Biochemist: The target is a phage tail assembly chaperone from the Burkholderia cepacia complex.

Target sequence: MCEHATAAEKMLCGDFTHDAMVEVVLDLFPAAAHGRDFLVAHHIATDGEQSGDPFFMQWKLPDEQPDPLKLKALFEADRAKYVGRLARSFRDACLAWSDGKANVPSDAPESVKTRVSLWAIYRQALRDIPEQAGFPLNIKWPAIPDEFAAGT

Starting minibinder: MKVEIVFLDGGRRAKLKSLNSGVTFVVERSTDPDDPRVLVRMRDADGQLFLVSRLSRWSDALARALRLAEEA

The predicted pose of the binder on its target:
Amino acid sequence: MCEHATAAEKMLCGDFTHDAMVEVVLDLFPAAAHGRDFLVAHHIATDGEQSGDPFFMQWKLPDEQPDPLKLKALFEADRAKYVGRLARSFRDACLAWSDGKANVPSDAPESVKTRVSLWAIYRQALRDIPEQAGFPLNIKWPAIPDEFAAGT
Amino acid sequence: MKVEIVFLDGGRRAKLKSLNSGVTFVVERSTDPDDPRVLVRMRDADGQLFLVSRLSRWSDALARALRLAEEA
Repeated sequence: MCEHATAAEKMLCGDFTHDAMVEVVLDLFPAAAHGRDFLVAHHIATDGEQSGDPFFMQWKLPDEQPDPLKLKALFEADRAKYVGRLARSFRDACLAWSDGKANVPSDAPESVKTRVSLWAIYRQALRDIPEQAGFPLNIKWPAIPDEFAAGT
Repeated sequence: MKVEIVFLDGGRRAKLKSLNSGVTFVVERSTDPDDPRVLVRMRDADGQLFLVSRLSRWSDALARALRLAEEA
């Protein structure tokens, strides 16, 4: 099902990724920071795909380290919440990446201004994702404008 | 300083090695067509490969990898 999916579709499959485990931990420990106070990771195969469930590599908080199986159960019990947090994070990454593609110098040729329009439409569709009726479990992600070379 | 850093592919990829443990981290942007995120991967001393972060900005990913390498 998710084997040939885009990154956005893989995130929404509802699999318990290391990103999903991080969101559950941050819900329980909102003052914590991944990479500072704890580190969650998953093994990857030579093809780059996740192999097995995520686990703690580091736990530096004074509290007892949570059981990853209980974290998985919390994720599964409230999927829409955690998938929504992941979707907003991915959307924000897309906005950050496409920043500047919708800005154009005033002296740019008209063909450049037309392509910037396509990027502005893309970015607005990203901002509107949380307003979709299917948010967060059935999101229609906007297509990246095809005419441009790979990003900056 | 206990971390060796090498920038590769014209600065599009960074490799960080802990001189204490030999653990390495690689920072590079995702190769998935729709994924703008920057990946932090780790290779442990036994050669096993892990994904440890996906971050929006290159600078944040590099800073995380450096901190992790300093701690490794």

Structural biologist: The structures are models and the effects on binding are estimates drawn from them, all untested by experiment.

Biochemist: Explain what the binder mutations L51N + S53I do to binding.

Structural biologist: They are predicted to impair it. Binder L51, on an interface strand, lies against target H18, H42 and I44. Asparagine keeps the backbone pairing with H42 and adds a hydrogen bond to it, but loses H18. The new I53 reaches target L39, which serine does not. These gains may not repay the loss of leucine's nonpolar surface. The starting design remains the incumbent.

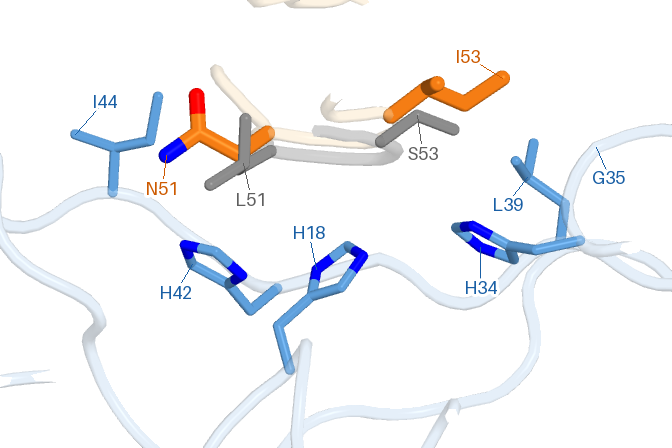
L51N + S53I near target H18, H42, L39 and I44, with old side chains gray, new ones orange and target residues blue. Here and below, any dashes link polar atoms that lie close in one sampled model; the text follows the consensus of the predictions, so the two can differ.

Biochemist: Is binding lower or higher after P33I + F50M + L51T + R64N?

Structural biologist: Much lower, by prediction. Binder T51 keeps target H42 but gives up packing against H18 and I44, while N64 is apparently too short for arginine's hydrogen bonds to target H34. Methionine preserves the partners of binder F50, and position 33 stays peripheral, so the changes at 51 and 64 are the likelier culprits.

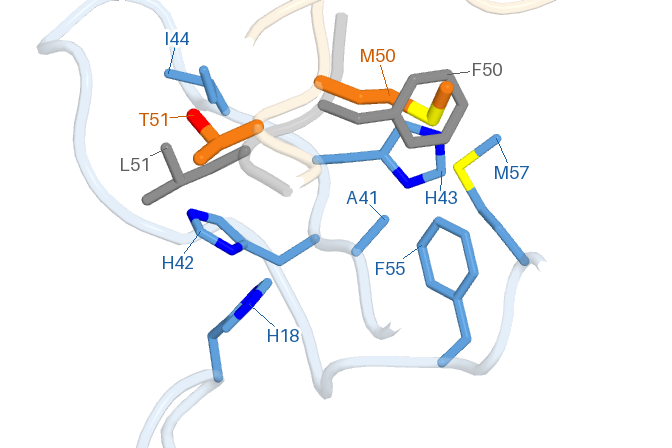
F50M + L51T beside target H18, H42, H43, I44, F55 and M57.

Biochemist: What verdict would you give F50Y + L68A?

Structural biologist: Favourable; predicted binding goes up, and this mutant becomes the incumbent. Binder Y50 keeps an aromatic ring against target H43 and F55, trading M57 for H42. On the binder's helix, alanine largely withdraws from target L39, which binder V52 now contacts while also making a backbone hydrogen bond to target H18. The strand may be seated better, though I cannot separate the two mutations.

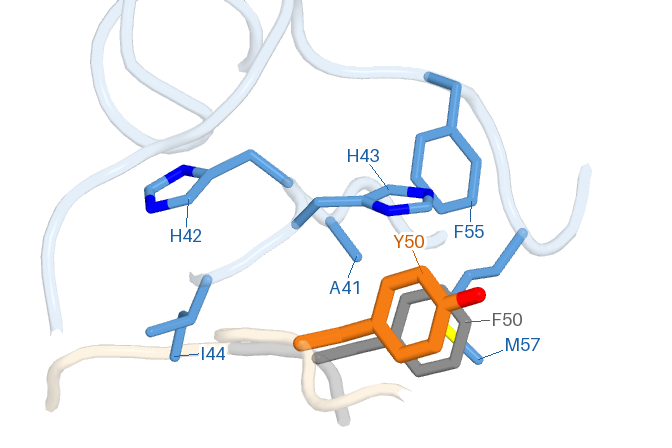
F50Y among target H42, H43, F55 and M57.

Biochemist: Gain, loss or no change from R12L + P33H + Y50V + R67V?

Structural biologist: A large predicted loss. Binder V50 still reaches target H43 and F55 and picks up A41, but loses H42. V67 only grazes target R36, where arginine packs. Positions 12 and 33 contribute little contact either way, so the two shortened side chains plausibly leave the interface underfilled.

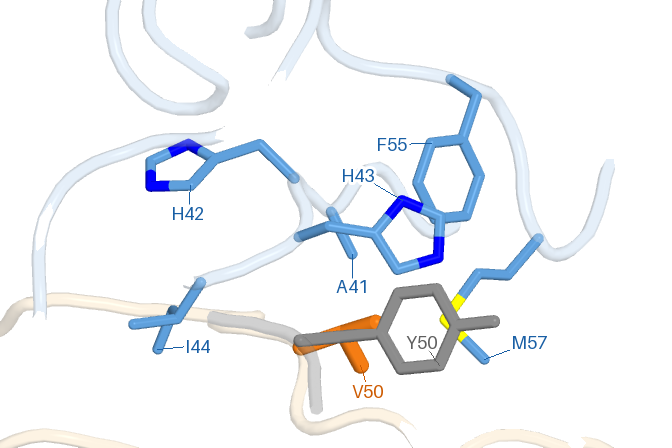
Y50V with target A41, H42, H43 and F55.

Biochemist: How do D35F + R41M + S53P + R67M affect binding?

Structural biologist: They are expected to impair it severely, and the mutant has no reliable docked position. In the incumbent, binder D35, R41 and R67 rest on target A7, I44 and R36, respectively. Proline at 53 removes a backbone NH and could distort the interface strand, but that is a chemical guess.

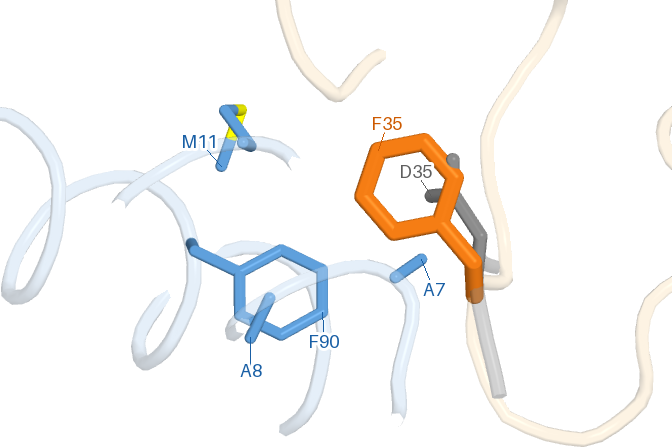
D35F near target A7, A8, M11 and F90.

Biochemist: Does binding rise or fall with Y50L + V52W?

Structural biologist: It falls sharply in the prediction, with no trustworthy arrangement of the complex. Leucine removes the binder ring lying against target H42, H43 and F55. Tryptophan demands far more room than binder V52 occupies beside target L39 and M57, so crowding is one possible explanation.

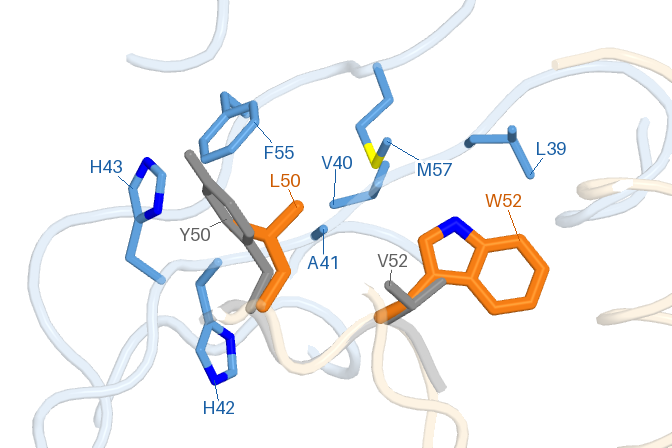
Y50L + V52W by target L39, H42, H43, F55 and M57.

Biochemist: What is your verdict on Y50A + R54P?

Structural biologist: Strongly unfavourable; computed binding goes down. Of tyrosine's partners, binder A50 retains only target H43. P54 still touches target H18 but cannot form arginine's salt bridge with target D19. Both lose contacts, and proline may also strain the strand.

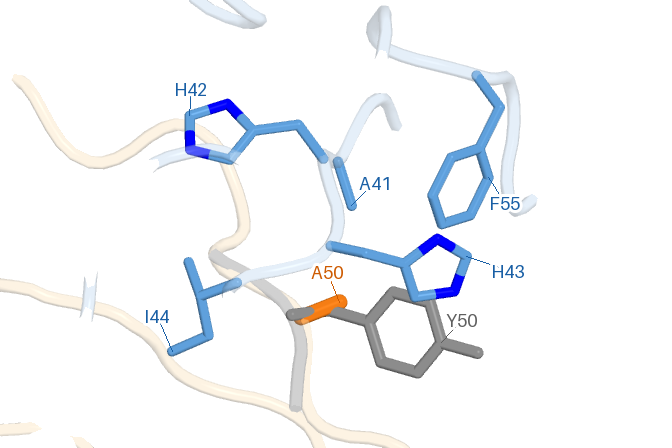
Y50A opposite target H42, H43 and F55.

Biochemist: Is P33I + D34I + L49V + Y50M a gain, a loss or neither?

Structural biologist: A predicted loss. The binder's loop rearranges: I33 pairs its backbone with target I144, and I34 exchanges aspartate's hydrogen bonds to target T6 and A7 for packing on A8, E9, F90 and W141. On the strand, V49 keeps the backbone bond to target I44 but loses the packing, while M50 gains target A41 and M57 and drops H42. New hydrophobic contacts do not guarantee a better design.

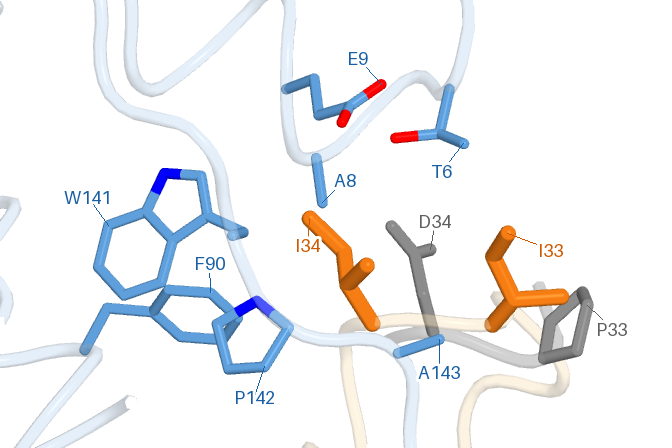
P33I + D34I near target T6, A8, E9, F90 and W141.

Biochemist: Explain the effect of Y50F + L51I.

Structural biologist: They are predicted to impair binding badly, and no dependable pose emerges. Phenylalanine fits binder position 50 in the starting design, which casts suspicion on I51. Isoleucine branches closer to the backbone than leucine and might sit awkwardly against target H18, H42 and I44. Losing tyrosine's hydroxyl could matter too.

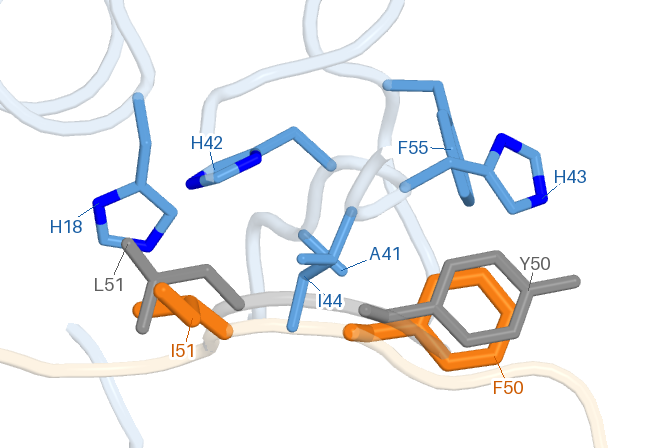
Y50F + L51I alongside target H18, H42, H43, I44 and F55.

Biochemist: Is binding lower or higher with L39Q + Q48E + S53A + S56N?

Structural biologist: Higher, as modelled, so these join F50Y + L68A in the new incumbent. Binder E48 keeps glutamine's hydrogen bond to target H43 and now packs against it too; a carboxylate is a good partner for histidine. Binder Q39 makes no lasting contact, A53 stays marginal, and N56 rests on target A93 as serine does. Elsewhere, binder D32 gains a salt bridge to target K10 and D34 a hydrogen bond to the target A8 backbone, although binder R54 loses target H18 and D19. No single mutation can take the credit.

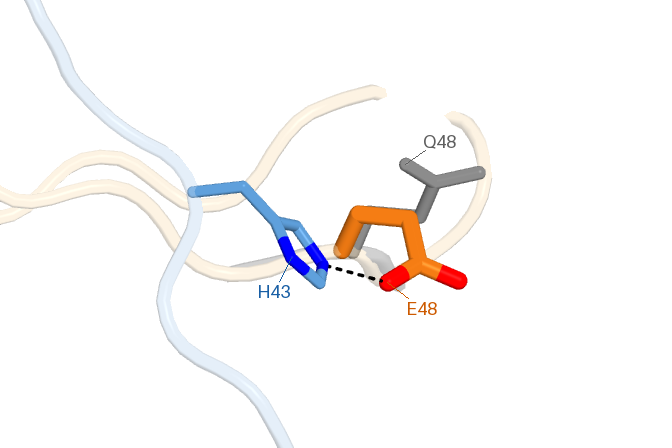
Q48E next to target H43.

Biochemist: How would you judge D32S + L51I + N56K + A68L?

Structural biologist: Very unfavourable; expected binding drops. Binder S32 forfeits aspartate's packing on target A7 and its salt bridge to K10. K56 stays on target A93, and L68 regains target L39. I51 keeps all of leucine's partners, so any harm it does is not evident from contacts. The lost charge pair is the most visible cost.

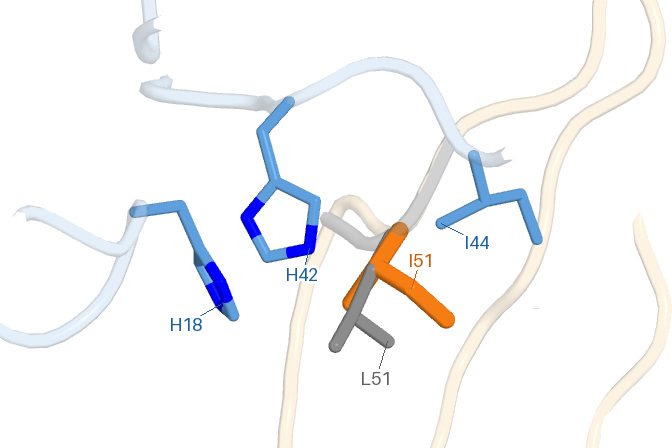
L51I with target H18, H42 and I44.

Biochemist: Gain, loss or no change from D34M + A68L?

Structural biologist: Essentially no predicted change, and the incumbent stays. Binder M34 leaves target T6, A7 and A8 for I144, and the bridge between binder D32 and target K10 disappears. However, L68 packs against target L39, and binder P36 against target F90. Nonpolar gains may be offsetting polar losses.

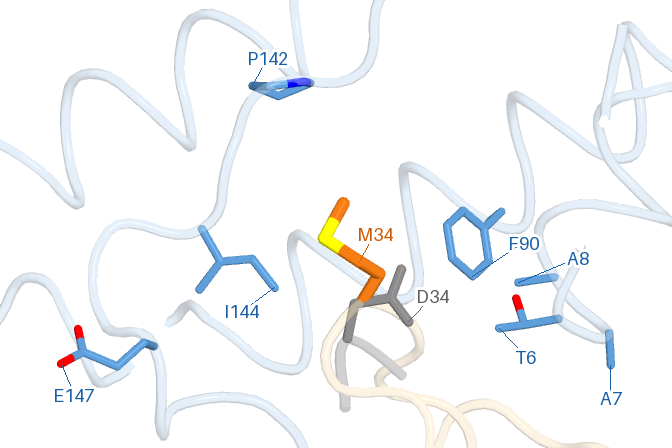
D34M near target T6, A7, A8 and I144.

Biochemist: What do T31P + A68L do to binding?

Structural biologist: They greatly impair it in the model. Binder position 31 has no persistent target contact as either residue, and L68 only brushes target L39. Nearby, binder P33 loses target T6 and D34 loses its bond to target A8. Since the previous mutant tolerates A68L, I suspect proline constrains the loop unfavourably, though the backgrounds differ.

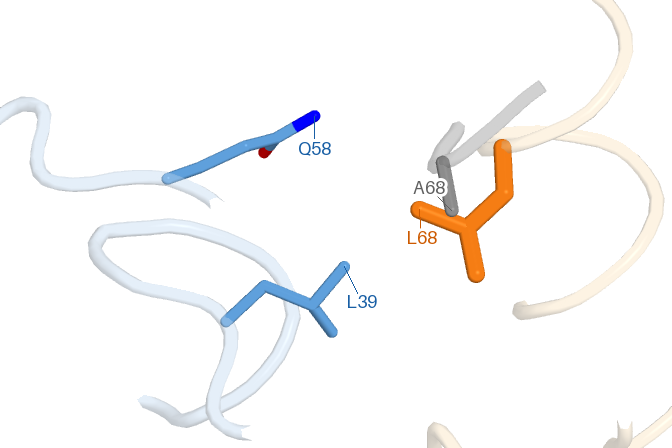
A68L beside target L39 and Q58.

Biochemist: Where does binding go after D32T + D34E + Y50L + A53T, lower or higher?

Structural biologist: Far lower, by prediction, with no credible docking. Binder T32 lacks the charge that pairs with target K10, E34 lengthens a side chain bonded to the target backbone at A7 and A8, and L50 removes the ring against target H43 and F55. T53 adds bulk at a marginal contact. Disturbing loop and strand together may be too much.

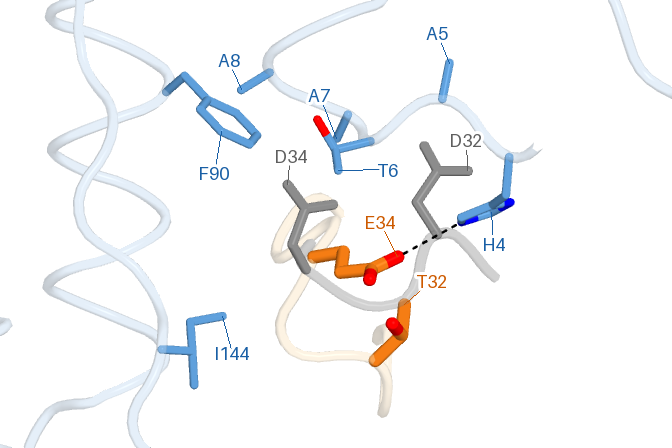
D32T + D34E near target T6, A7, A8 and F90.

Biochemist: And your verdict on F7Y + D34M?

Structural biologist: Unfavourable; modelled binding goes down. Binder residue 7 stays out of the interface. M34 touches target T6 but loses the hydrogen bonds to A7 and A8, and binder D32 again loses its bridge to target K10. With D34M + A68L coming out level, the difference could be the absence of L68 or an effect of Y7 within the binder.

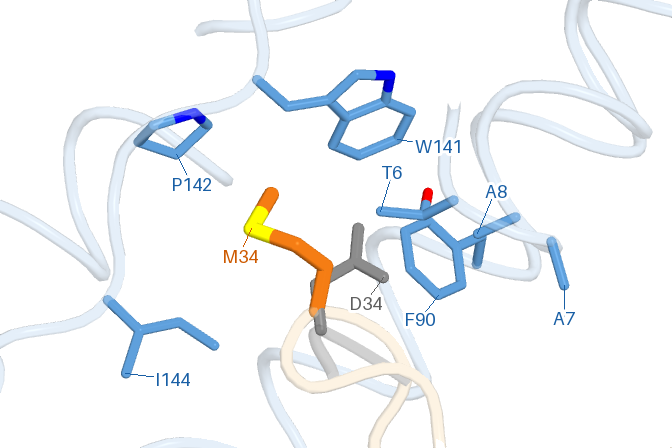
D34M with target T6, A7, A8 and F90.

Biochemist: Do D34Y + E48G + L51A + R67E bring a gain, a loss or no change?

Structural biologist: A computed loss. Binder Y34 keeps only target T6, G48 abandons target H43, and A51 loses target H18. E67 turns arginine's like-charge encounter with target K60 into a salt bridge, but gives up target G35 and R36. That better charge match apparently cannot cover the other losses.

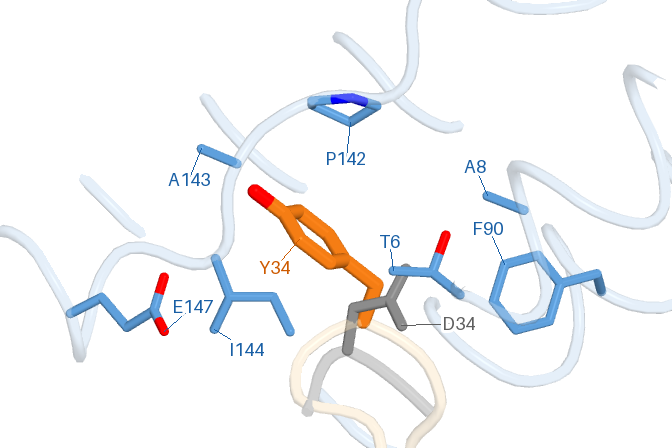
D34Y near target T6, A8, F90 and I144.

Biochemist: Explain what D35N + V52F do to binding.

Structural biologist: They are predicted to impair it heavily, leaving the pose unresolved. Asparagine neutralises binder D35, beside target A7 and F90, with little change in size. Phenylalanine puts a ring where binder V52 fits against target L39. Together with the V52W mutant, this suggests limited room, although neither mutation is seen alone.

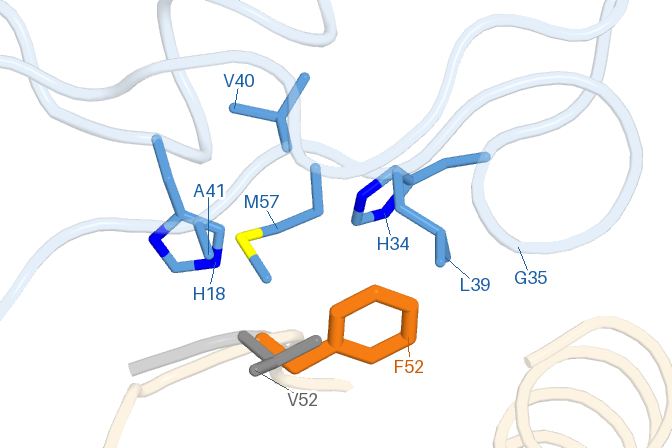
V52F among target H18, L39, A41 and M57.

Biochemist: Which design is best overall?

Structural biologist: The incumbent carrying L39Q + Q48E + F50Y + S53A + S56N + L68A. It is predicted to bind better than the start, with a confidently modelled interface.

Final minibinder: MKVEIVFLDGGRRAKLKSLNSGVTFVVERSTDPDDPRVQVRMRDADGELYLVARLNRWSDALARALRAAEEA

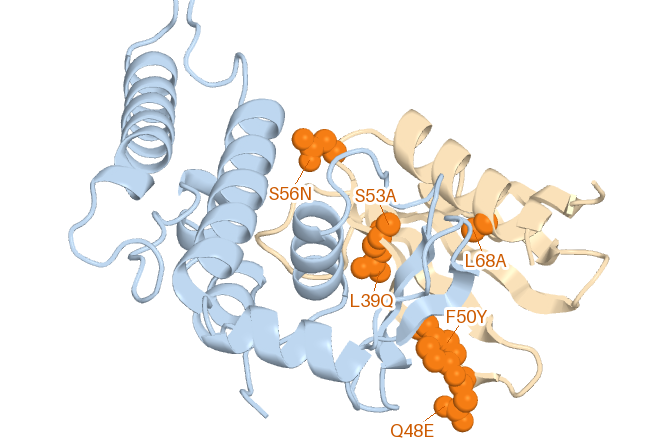
The final complex, with the target pale blue, the binder pale orange and side chains that differ from the start as orange spheres.

Biochemist: What does this target want from a binder?

Structural biologist: The predictions favour a strand whose backbone pairs with target H42 and I44 through binder positions 51 and 49. Along it, they favour glutamate at 48 for target H43, tyrosine at 50 against H42, H43 and F55, leucine at 51 across H18, H42 and I44, and a compact valine at 52 beside L39.

In the binder's loop, they favour D32 facing target K10, D34 bonding to the backbone of target A7 and A8, and P36 against target A93, C94 and W97, although methionine at 34 is tolerated alongside L68. On the helix, the best design has R64 bonded to target H34, R67 against R36, E71 paired with K60, and a small residue at 68.

They disfavour mutants with nonaromatic residues at 50, replacements for L51, large rings at 52, or new prolines at 31, 53 or 54. Every mutant combines changes, so these preferences at individual positions remain inferences.